Our target was a PRTase-CE domain-containing protein from a marine sediment metagenome: MRFRCASHLGDIFMWPKEYGQLVDRIADQLEALRKKQSFTGMVFRGQSGAALAYPLSARLHIPLICVRKQGEQSHGSDVEGPQANVRRFIILDDFIETGQTIKDLLKAMDDQNKWNKPSKHNKVRCSGIVLYAEGYSEYWSKKFFTYKKKKIPIHYWG

Our starting binder was this antibody Fv: VH: QVQLVQSGAEVKKPGASVKVSCKASGYTSTKYRYQWVRQAPGQGLEWMGEILFYTGFAEYTENFKDRVTMTRDTSTSTVYMELSSLRSEDTAVYYCARVKPGFFFLRRLEVWGQGTLVTVSS VL: DIQMTQSPSSLSASVGDRVTITCGASENIFYRVNWYQQKPGKAPKLLIYGADFLADGVPSRFSGSGSGTDFTLTISSLQPEDFATYYCQNYSPGTGTFGQGTKVEIK

The predicted pose of the binder on its target:
Amino acid sequence: MRFRCASHLGDIFMWPKEYGQLVDRIADQLEALRKKQSFTGMVFRGQSGAALAYPLSARLHIPLICVRKQGEQSHGSDVEGPQANVRRFIILDDFIETGQTIKDLLKAMDDQNKWNKPSKHNKVRCSGIVLYAEGYSEYWSKKFFTYKKKKIPIHYWG
Amino acid sequence: QVQLVQSGAEVKKPGASVKVSCKASGYTSTKYRYQWVRQAPGQGLEWMGEILFYTGFAEYTENFKDRVTMTRDTSTSTVYMELSSLRSEDTAVYYCARVKPGFFFLRRLEVWGQGTLVTVSS
Amino acid sequence: DIQMTQSPSSLSASVGDRVTITCGASENIFYRVNWYQQKPGKAPKLLIYGADFLADGVPSRFSGSGSGTDFTLTISSLQPEDFATYYCQNYSPGTGTFGQGTKVEIK
Repeated sequence: MRFRCASHLGDIFMWPKEYGQLVDRIADQLEALRKKQSFTGMVFRGQSGAALAYPLSARLHIPLICVRKQGEQSHGSDVEGPQANVRRFIILDDFIETGQTIKDLLKAMDDQNKWNKPSKHNKVRCSGIVLYAEGYSEYWSKKFFTYKKKKIPIHYWG
Repeated sequence: QVQLVQSGAEVKKPGASVKVSCKASGYTSTKYRYQWVRQAPGQGLEWMGEILFYTGFAEYTENFKDRVTMTRDTSTSTVYMELSSLRSEDTAVYYCARVKPGFFFLRRLEVWGQGTLVTVSS
Repeated sequence: DIQMTQSPSSLSASVGDRVTITCGASENIFYRVNWYQQKPGKAPKLLIYGADFLADGVPSRFSGSGSGTDFTLTISSLQPEDFATYYCQNYSPGTGTFGQGTKVEIK
């Protein structure tokens, strides 16, 4: 091995066939979810989110919402998305450790509602969280993520 | 090459406890999860639970949750399964197996210990 | 817990036969099924993971299929070394439930 590898992305960097199979399996599960729950956008942050967000968006034709880290706020918006309303979104990430990334994403989307002041009909709301890898914490077996007294379903797909 | 080496066979009386060890040799990491699976004579495989080596967090099947404890020792790369209040129906071969980490569809038990026979008789 | 129902419980077959074993899950588990082979006195050996991926060193006569709740293990041409007991396993977060097993015997 000639390069340093951060362990949580190692299988994606090393095994492109397995990465392709991961994308295929999650795409099938997302299509099944769309039949039960309406969502029209996928929210992600960082390389772990991007690893699935871009290929899934391209395959399923689902718009993306990228939440930037704090330093990128000084260049304009910390949230970039389609120039169309996304009323229901899912979050894509590899796993949950402390839950802080998920909280940050949900806050960023809440701030969009506050900033844009949409009608209740047009507010963006989270429909679920999709995780594609095993984590190193107790979150990997929980069915829901609690945020401001709301239970958001967690889907352990990969 | 990784091997899981389990402690030797044990004979116990009803009401006693047994603690089976499972030591990983070769390459290992704290990110691995270990499962315990038992098999009574002439019967199928019965899942008992799983421990995450990194945290020591364990989950148990409902049937065992009141009698089983899984622990680990990071200094020796060893996991343990302790079953208390033994009954004759607990006579079985007890296996440890290591979970291949990664994506959820890649989770599998590639490496198994040799098994430990626990006999419970009066 | 998710229940895994395996069928048949046993079967008799001749060398060269095509053998099919099924496994049903009590709820949708997508692709989270592994298949194992076990010979008497030995630990189980992984054959198939993720419903249809062949494990390293396993002959290509073994194949898996299915998704959701219905899964199949197929041996395309049974060999003398394939007489064993076969188990499916659901491996979802927080569980690892096995089917009851299928014994494949020589006719």

The site joined a helical face, including E18, L22, R25 and Q29, to the loop from Y132 to S141 and the chain's end at Y156, W157 and G158. Target residues carry no prefix, while H: and L: mark the binder's heavy and light chains, each numbered sequentially. Every structure and verdict here came from computation, with no affinity measured. Each mutant was compared with its parent, the best design up to that point.

## Mutant 1: CDR-L3

Versus the parent, L:Y91->L was predicted to bind better, and it was carried forward. Neither tyrosine nor leucine kept up a contact with the target, so the contacts left this gain unexplained.

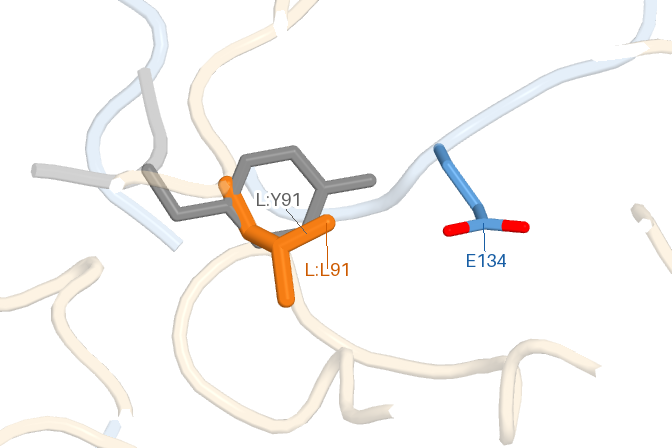
L:Y91->L near E134, with the old side chain gray, the new one orange and the target's residues blue. Here and below, any dashes link polar atoms that lie close in one sampled model; the text goes by what most predictions agree on, which may be fewer bonds.

## Mutant 2: across the site

The way I saw it, combining H:K31->T, H:L52->R, H:F103->L and L:Y31->F was a loss for predicted binding. The first two swaps gave up packing against Y136. The smaller H:L103 gained a backbone hydrogen bond to D11 but no longer reached I12 or E18, while L:F31 stayed against R25. Thinner packing was a plausible cause, though no swap could be singled out.

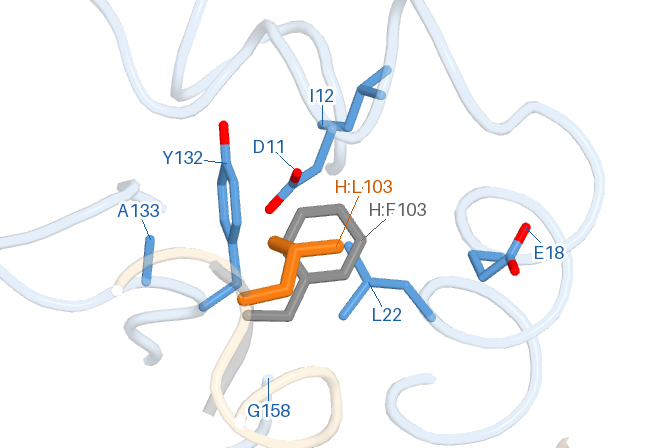
H:F103->L among D11, I12, E18, L22 and Y132.

## Mutant 3: a charge reversal

In terms of modelled binding, H:K31->D left the binder on par with the parent, which stayed. Aspartate lay against Y136 as lysine had, suggesting that charge mattered little here.

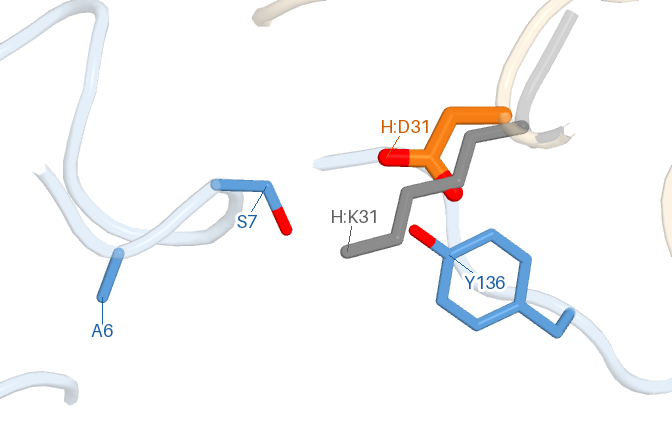
H:K31->D with A6, S7 and Y136.

## Mutant 4: one methyl group

It seemed that H:T55->S was inconsequential for predicted binding, and it was not kept. Threonine had only grazed Y136 and serine made no lasting contact, so there was apparently little to lose.

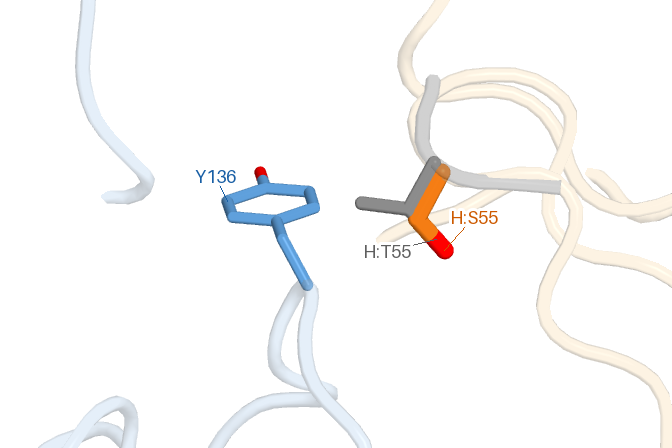
H:T55->S beside Y136.

## Mutant 5: CDR-H1 and CDR-H3

Against the parent, H:R33->F with H:F103->N and H:F105->N was predicted to bind far worse. H:R33 had formed a salt bridge with E134 and a hydrogen bond to the G135 backbone, and both CDR-H3 phenylalanines had covered L22 and nearby residues. The mutant could not be placed reliably, so I could only infer that it missed the charge, the nonpolar bulk or both.

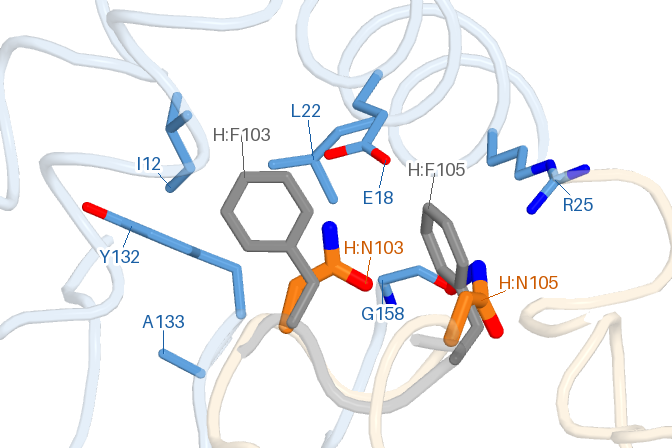
H:F103->N and H:F105->N with I12, E18, L22, R25, Y132 and G158.

## Mutant 6: charged to uncharged

To my eye, H:R33->F, L:Y31->F, L:R32->M and L:D52->Y together were a large loss for computed binding. The new side chains could not reproduce the salt bridges from H:R33 to E134 and L:D52 to R25, or the hydrogen bond from L:R32 to the Y156 backbone. That likely mattered, but no trustworthy arrangement emerged to confirm it.

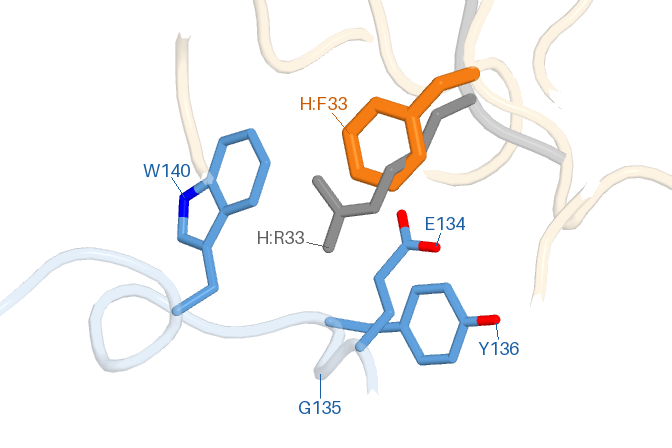
H:R33->F with E134, G135, Y136 and W140.

## Mutant 7: CDR-L2 and CDR-L3

For binding the target, L:G50->L, L:S92->G and L:P93->E were expected to make the binder far inferior to the parent. The backbone of L:G50 had hydrogen-bonded to R25, and L:P93 had rested on W140, S141 and Y156, while L:S92 had no regular partner. Exchanging glycines and prolines may have reshaped these loops, though the modelled complex was too uncertain to tell.

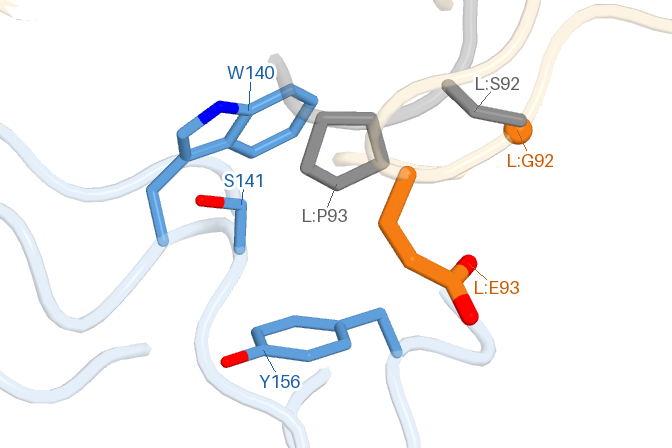
L:P93->E and L:S92->G with W140, S141 and Y156.

## Mutant 8: CDR-H2 and CDR-H3

It appeared that H:E50->L, H:E59->R and H:F104->S, placed in the parent, were unfavorable to predicted binding. Position H:50 lost only a glancing touch on W140, and H:59 traded its hydrogen bond to S141 for packing on W140. H:F104 had nestled among L131, Y132, A133, E134, Y156 and G158, whereas serine reached only G158. The backbone hydrogen bonds from H:F104 to Y132 and H:G102 to E134 also disappeared. I suspected the missing ring, but this mutant did not isolate it.

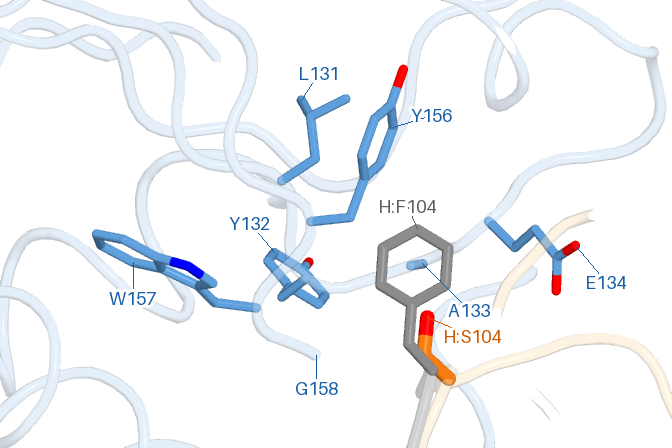
H:F104->S among L131, Y132, A133, E134, Y156 and G158.

## Mutant 9: across the heavy chain

Relative to the parent, H:R33->S, H:L52->F and H:R107->P were computed to bind far worse. Both arginines had paired with E134 and leaned on W140, while H:L52 had met Y136. No dependable placement was found, perhaps because E134 had lost its positive partners or because proline distorted CDR-H3.

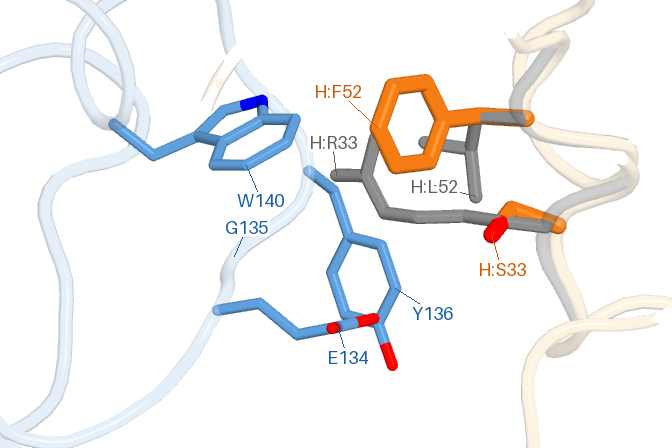
H:R33->S and H:L52->F, laid onto the parent's pose, with E134, G135, Y136 and W140.

## Mutant 10: a ring at L:32

As I read it, L:R32->W was a loss for predicted binding. Arginine had hydrogen-bonded to the Y156 backbone. Tryptophan bonded to the G158 backbone instead and pressed against Y156 and W157, while H:L106 came off E18. The added packing apparently did not repay what was lost.

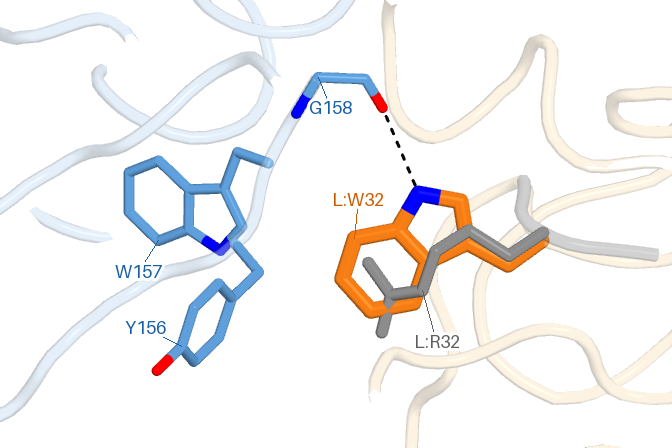
L:R32->W with Y156, W157 and G158.

## Mutant 11: a charge at H:104

In modelled binding, H:F104->K made the binder far inferior to the parent. Phenylalanine had filled the space between the L131 to E134 stretch and Y156, and with lysine no credible complex formed. This lone swap suggested that the pocket wanted a broad nonpolar surface, even with acidic E134 close by.

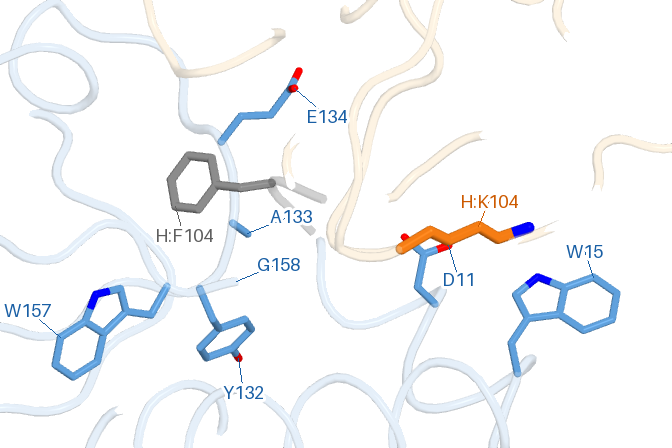
H:F104->K, laid onto the parent's pose, with D11, W15, Y132, E134 and W157.

## Mutant 12: CDR-H2 and CDR-L1

It seemed that H:L52->Y, H:F57->Y, L:F30->N and L:Y31->D were jointly very unfavorable to computed binding. The tyrosines preserved the contacts with Y136 and E138, and L:D31 even added a salt bridge to R25. But L:N30 merely brushed Q29 and W157, where phenylalanine had packed. Losing that ring may have contributed, though the contacts did not fully explain so large a drop.

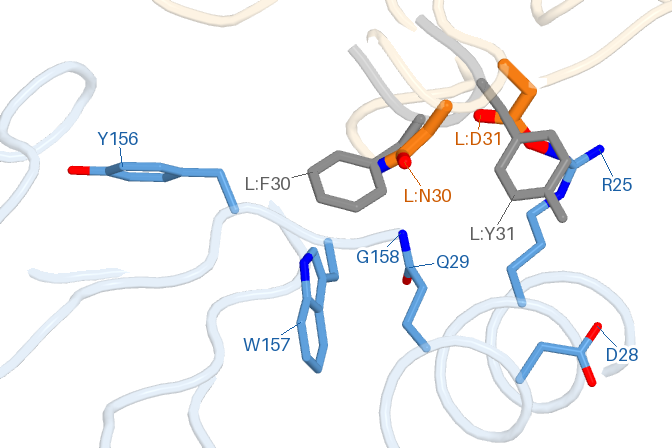
L:F30->N and L:Y31->D with R25, Q29 and W157.

## Mutant 13: the same loops

Versus the parent, H:L52->I, H:T55->S, L:F30->W and L:R32->Q were predicted to bind better, and all were carried forward. H:I52 reached W140 as well as Y136, and H:S55 hydrogen-bonded to the Y136 backbone. The larger L:W30 covered A32 along with Q29 and W157, while L:Q32 preserved the bond to the Y156 backbone without a charge. Together these apparently outweighed H:F105 losing its R25 contact and its backbone bond to G158. The serine swap alone had been neutral, so any benefit from it probably depended on the others.

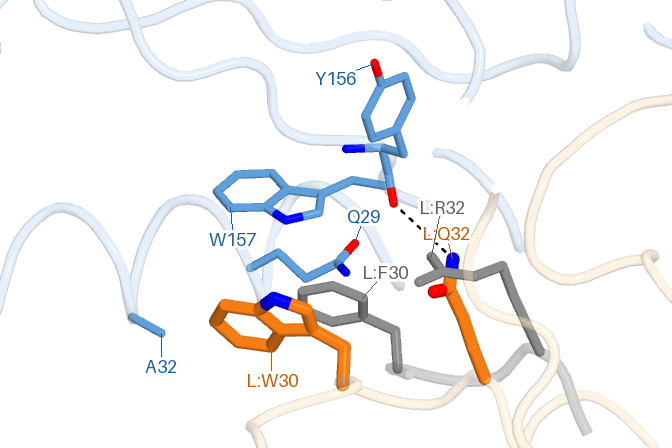
L:F30->W and L:R32->Q with Q29, A32, Y156 and W157.

## Mutant 14: lysine at H:33

The way I saw it, H:R33->K was a non-event for predicted binding, so arginine stayed. Lysine gave up packing on E134 and W140 but kept the E134 salt bridge and the bond to the G135 backbone. Those polar links looked like this position's main job.

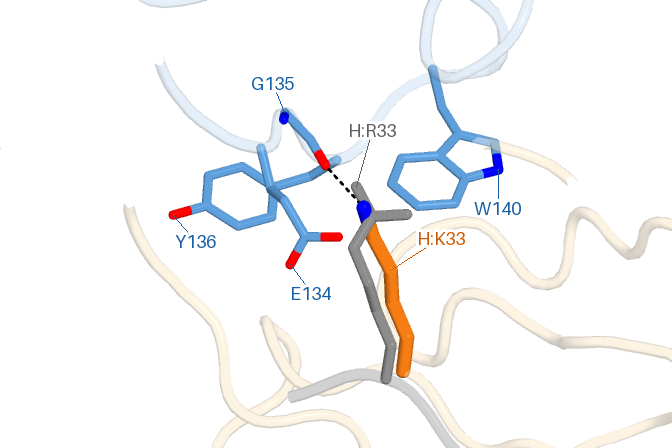
H:R33->K with E134, G135, Y136 and W140.

## Mutant 15: smaller side chains

In terms of expected binding, H:K100->A, L:Y31->Q and L:F53->L made the binder superior, and it became the parent. L:Q31 still lay against R25 and now hydrogen-bonded to it, as an amide oxygen readily can with arginine. L:L53 kept Q21 but released R25, and H:A100 only skimmed E134, like lysine before it. Elsewhere, H:F105 picked up E18 and R25, while H:K31 left Y136. The credit belonged to the set.

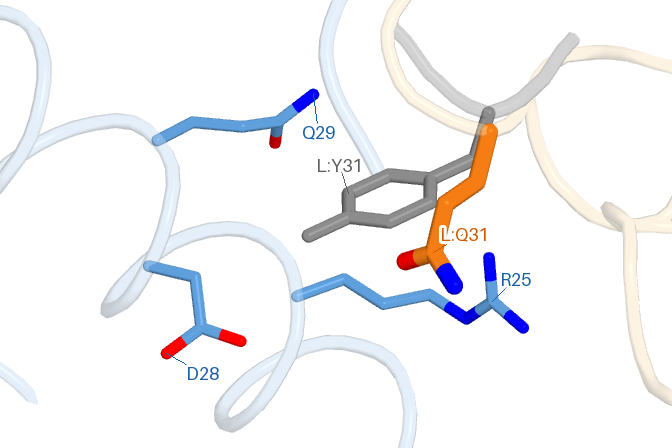
L:Y31->Q with R25, D28 and Q29.

## Mutant 16: a ring at H:52

It appeared that H:I52->F, placed in this parent, was unfavorable to modelled binding. Phenylalanine held Y136 but lost W140, and nearby H:S55 lost its bond to the Y136 backbone. The compact, branched isoleucine presumably fitted this loop more snugly.

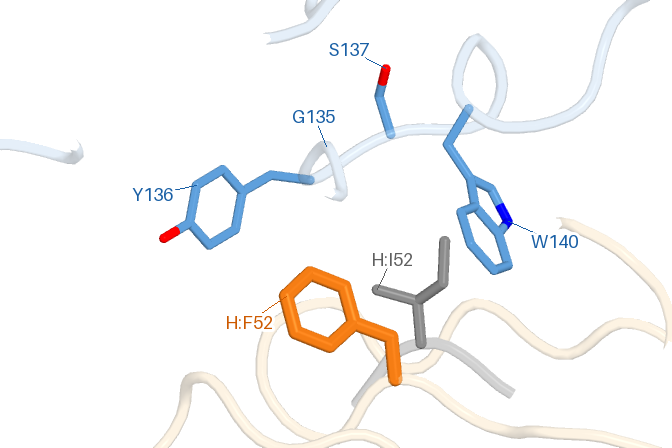
H:I52->F with G135, Y136, S137 and W140.

## Mutant 17: H:55 and CDR-L1

Compared with the parent, H:S55->T, L:W30->F, L:Q31->Y and L:Q32->N were predicted to bind far worse. H:T55 and L:Y31 packed on Y136 and R25 without the parent's hydrogen bonds, and the shorter L:N32 no longer bonded to Y156. L:F30 left A32 and picked up R25, I26 and G158, while H:G102 lost its backbone bond to E134. The first three swaps restored starting residues, which made asparagine a suspect, although an unproven one.

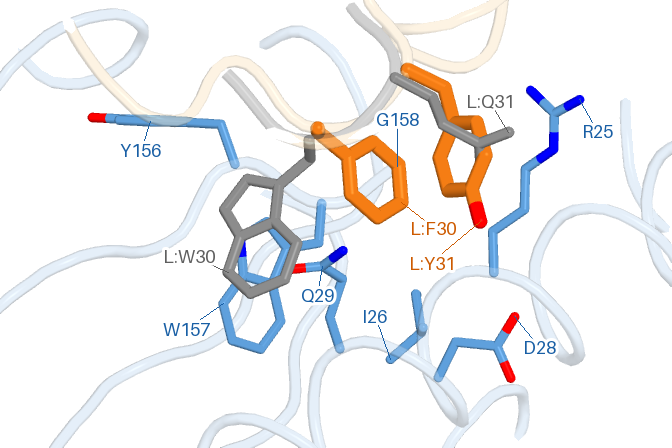
L:W30->F and L:Q31->Y with R25, I26, Q29, W157 and G158.

## What the predictions favored

The best design was mutant 15, predicted to bind far better than the start: VH: QVQLVQSGAEVKKPGASVKVSCKASGYTSTKYRYQWVRQAPGQGLEWMGEIIFYSGFAEYTENFKDRVTMTRDTSTSTVYMELSSLRSEDTAVYYCARVAPGFFFLRRLEVWGQGTLVTVSS VL: DIQMTQSPSSLSASVGDRVTITCGASENIWQQVNWYQQKPGKAPKLLIYGADLLADGVPSRFSGSGSGTDFTLTISSLQPEDFATYYCQNLSPGTGTFGQGTKVEIK

It carried H:L52->I, H:T55->S, H:K100->A, L:F30->W, L:Y31->Q, L:R32->Q, L:F53->L and L:Y91->L, and its interface was modelled with confidence.

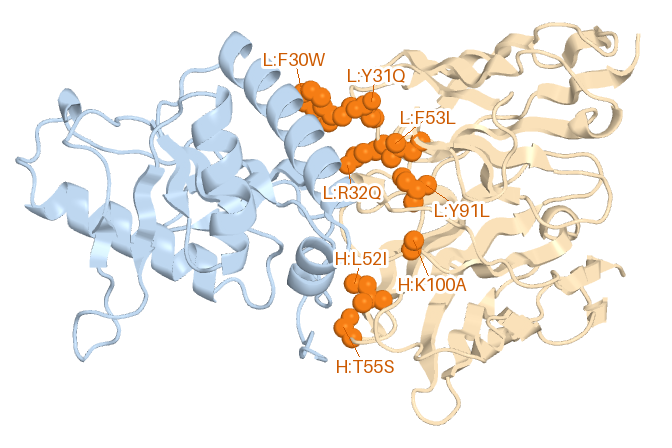
The final complex, with the target pale blue, the binder pale orange and side chains changed from the start as orange spheres.

So what did this target want? The predictions favored an aromatic core in CDR-H3, most clearly H:F104 between Y132 and Y156, with H:F103 and H:F105 over L22. They favored positive partners for E134: arginine or lysine at H:33, and probably arginine at H:107. Against Y136 and W140, the preferred pairing was a branched aliphatic residue at H:52 and a small hydrogen-bonding one at H:55.

On the light chain, where the evidence came mostly from combined swaps, they favored a large aromatic at L:30, glutamine at L:31 and aspartate at L:52 facing R25, and a slender donor at L:32 long enough to reach the Y156 backbone. Leucine was preferred to tyrosine at L:91, and L:G50 and L:P93 seemed best left alone. The things to avoid were polar or charged replacements for the core phenylalanines, bulky rings at H:52 or L:32, and stripping E134 of its positive partners.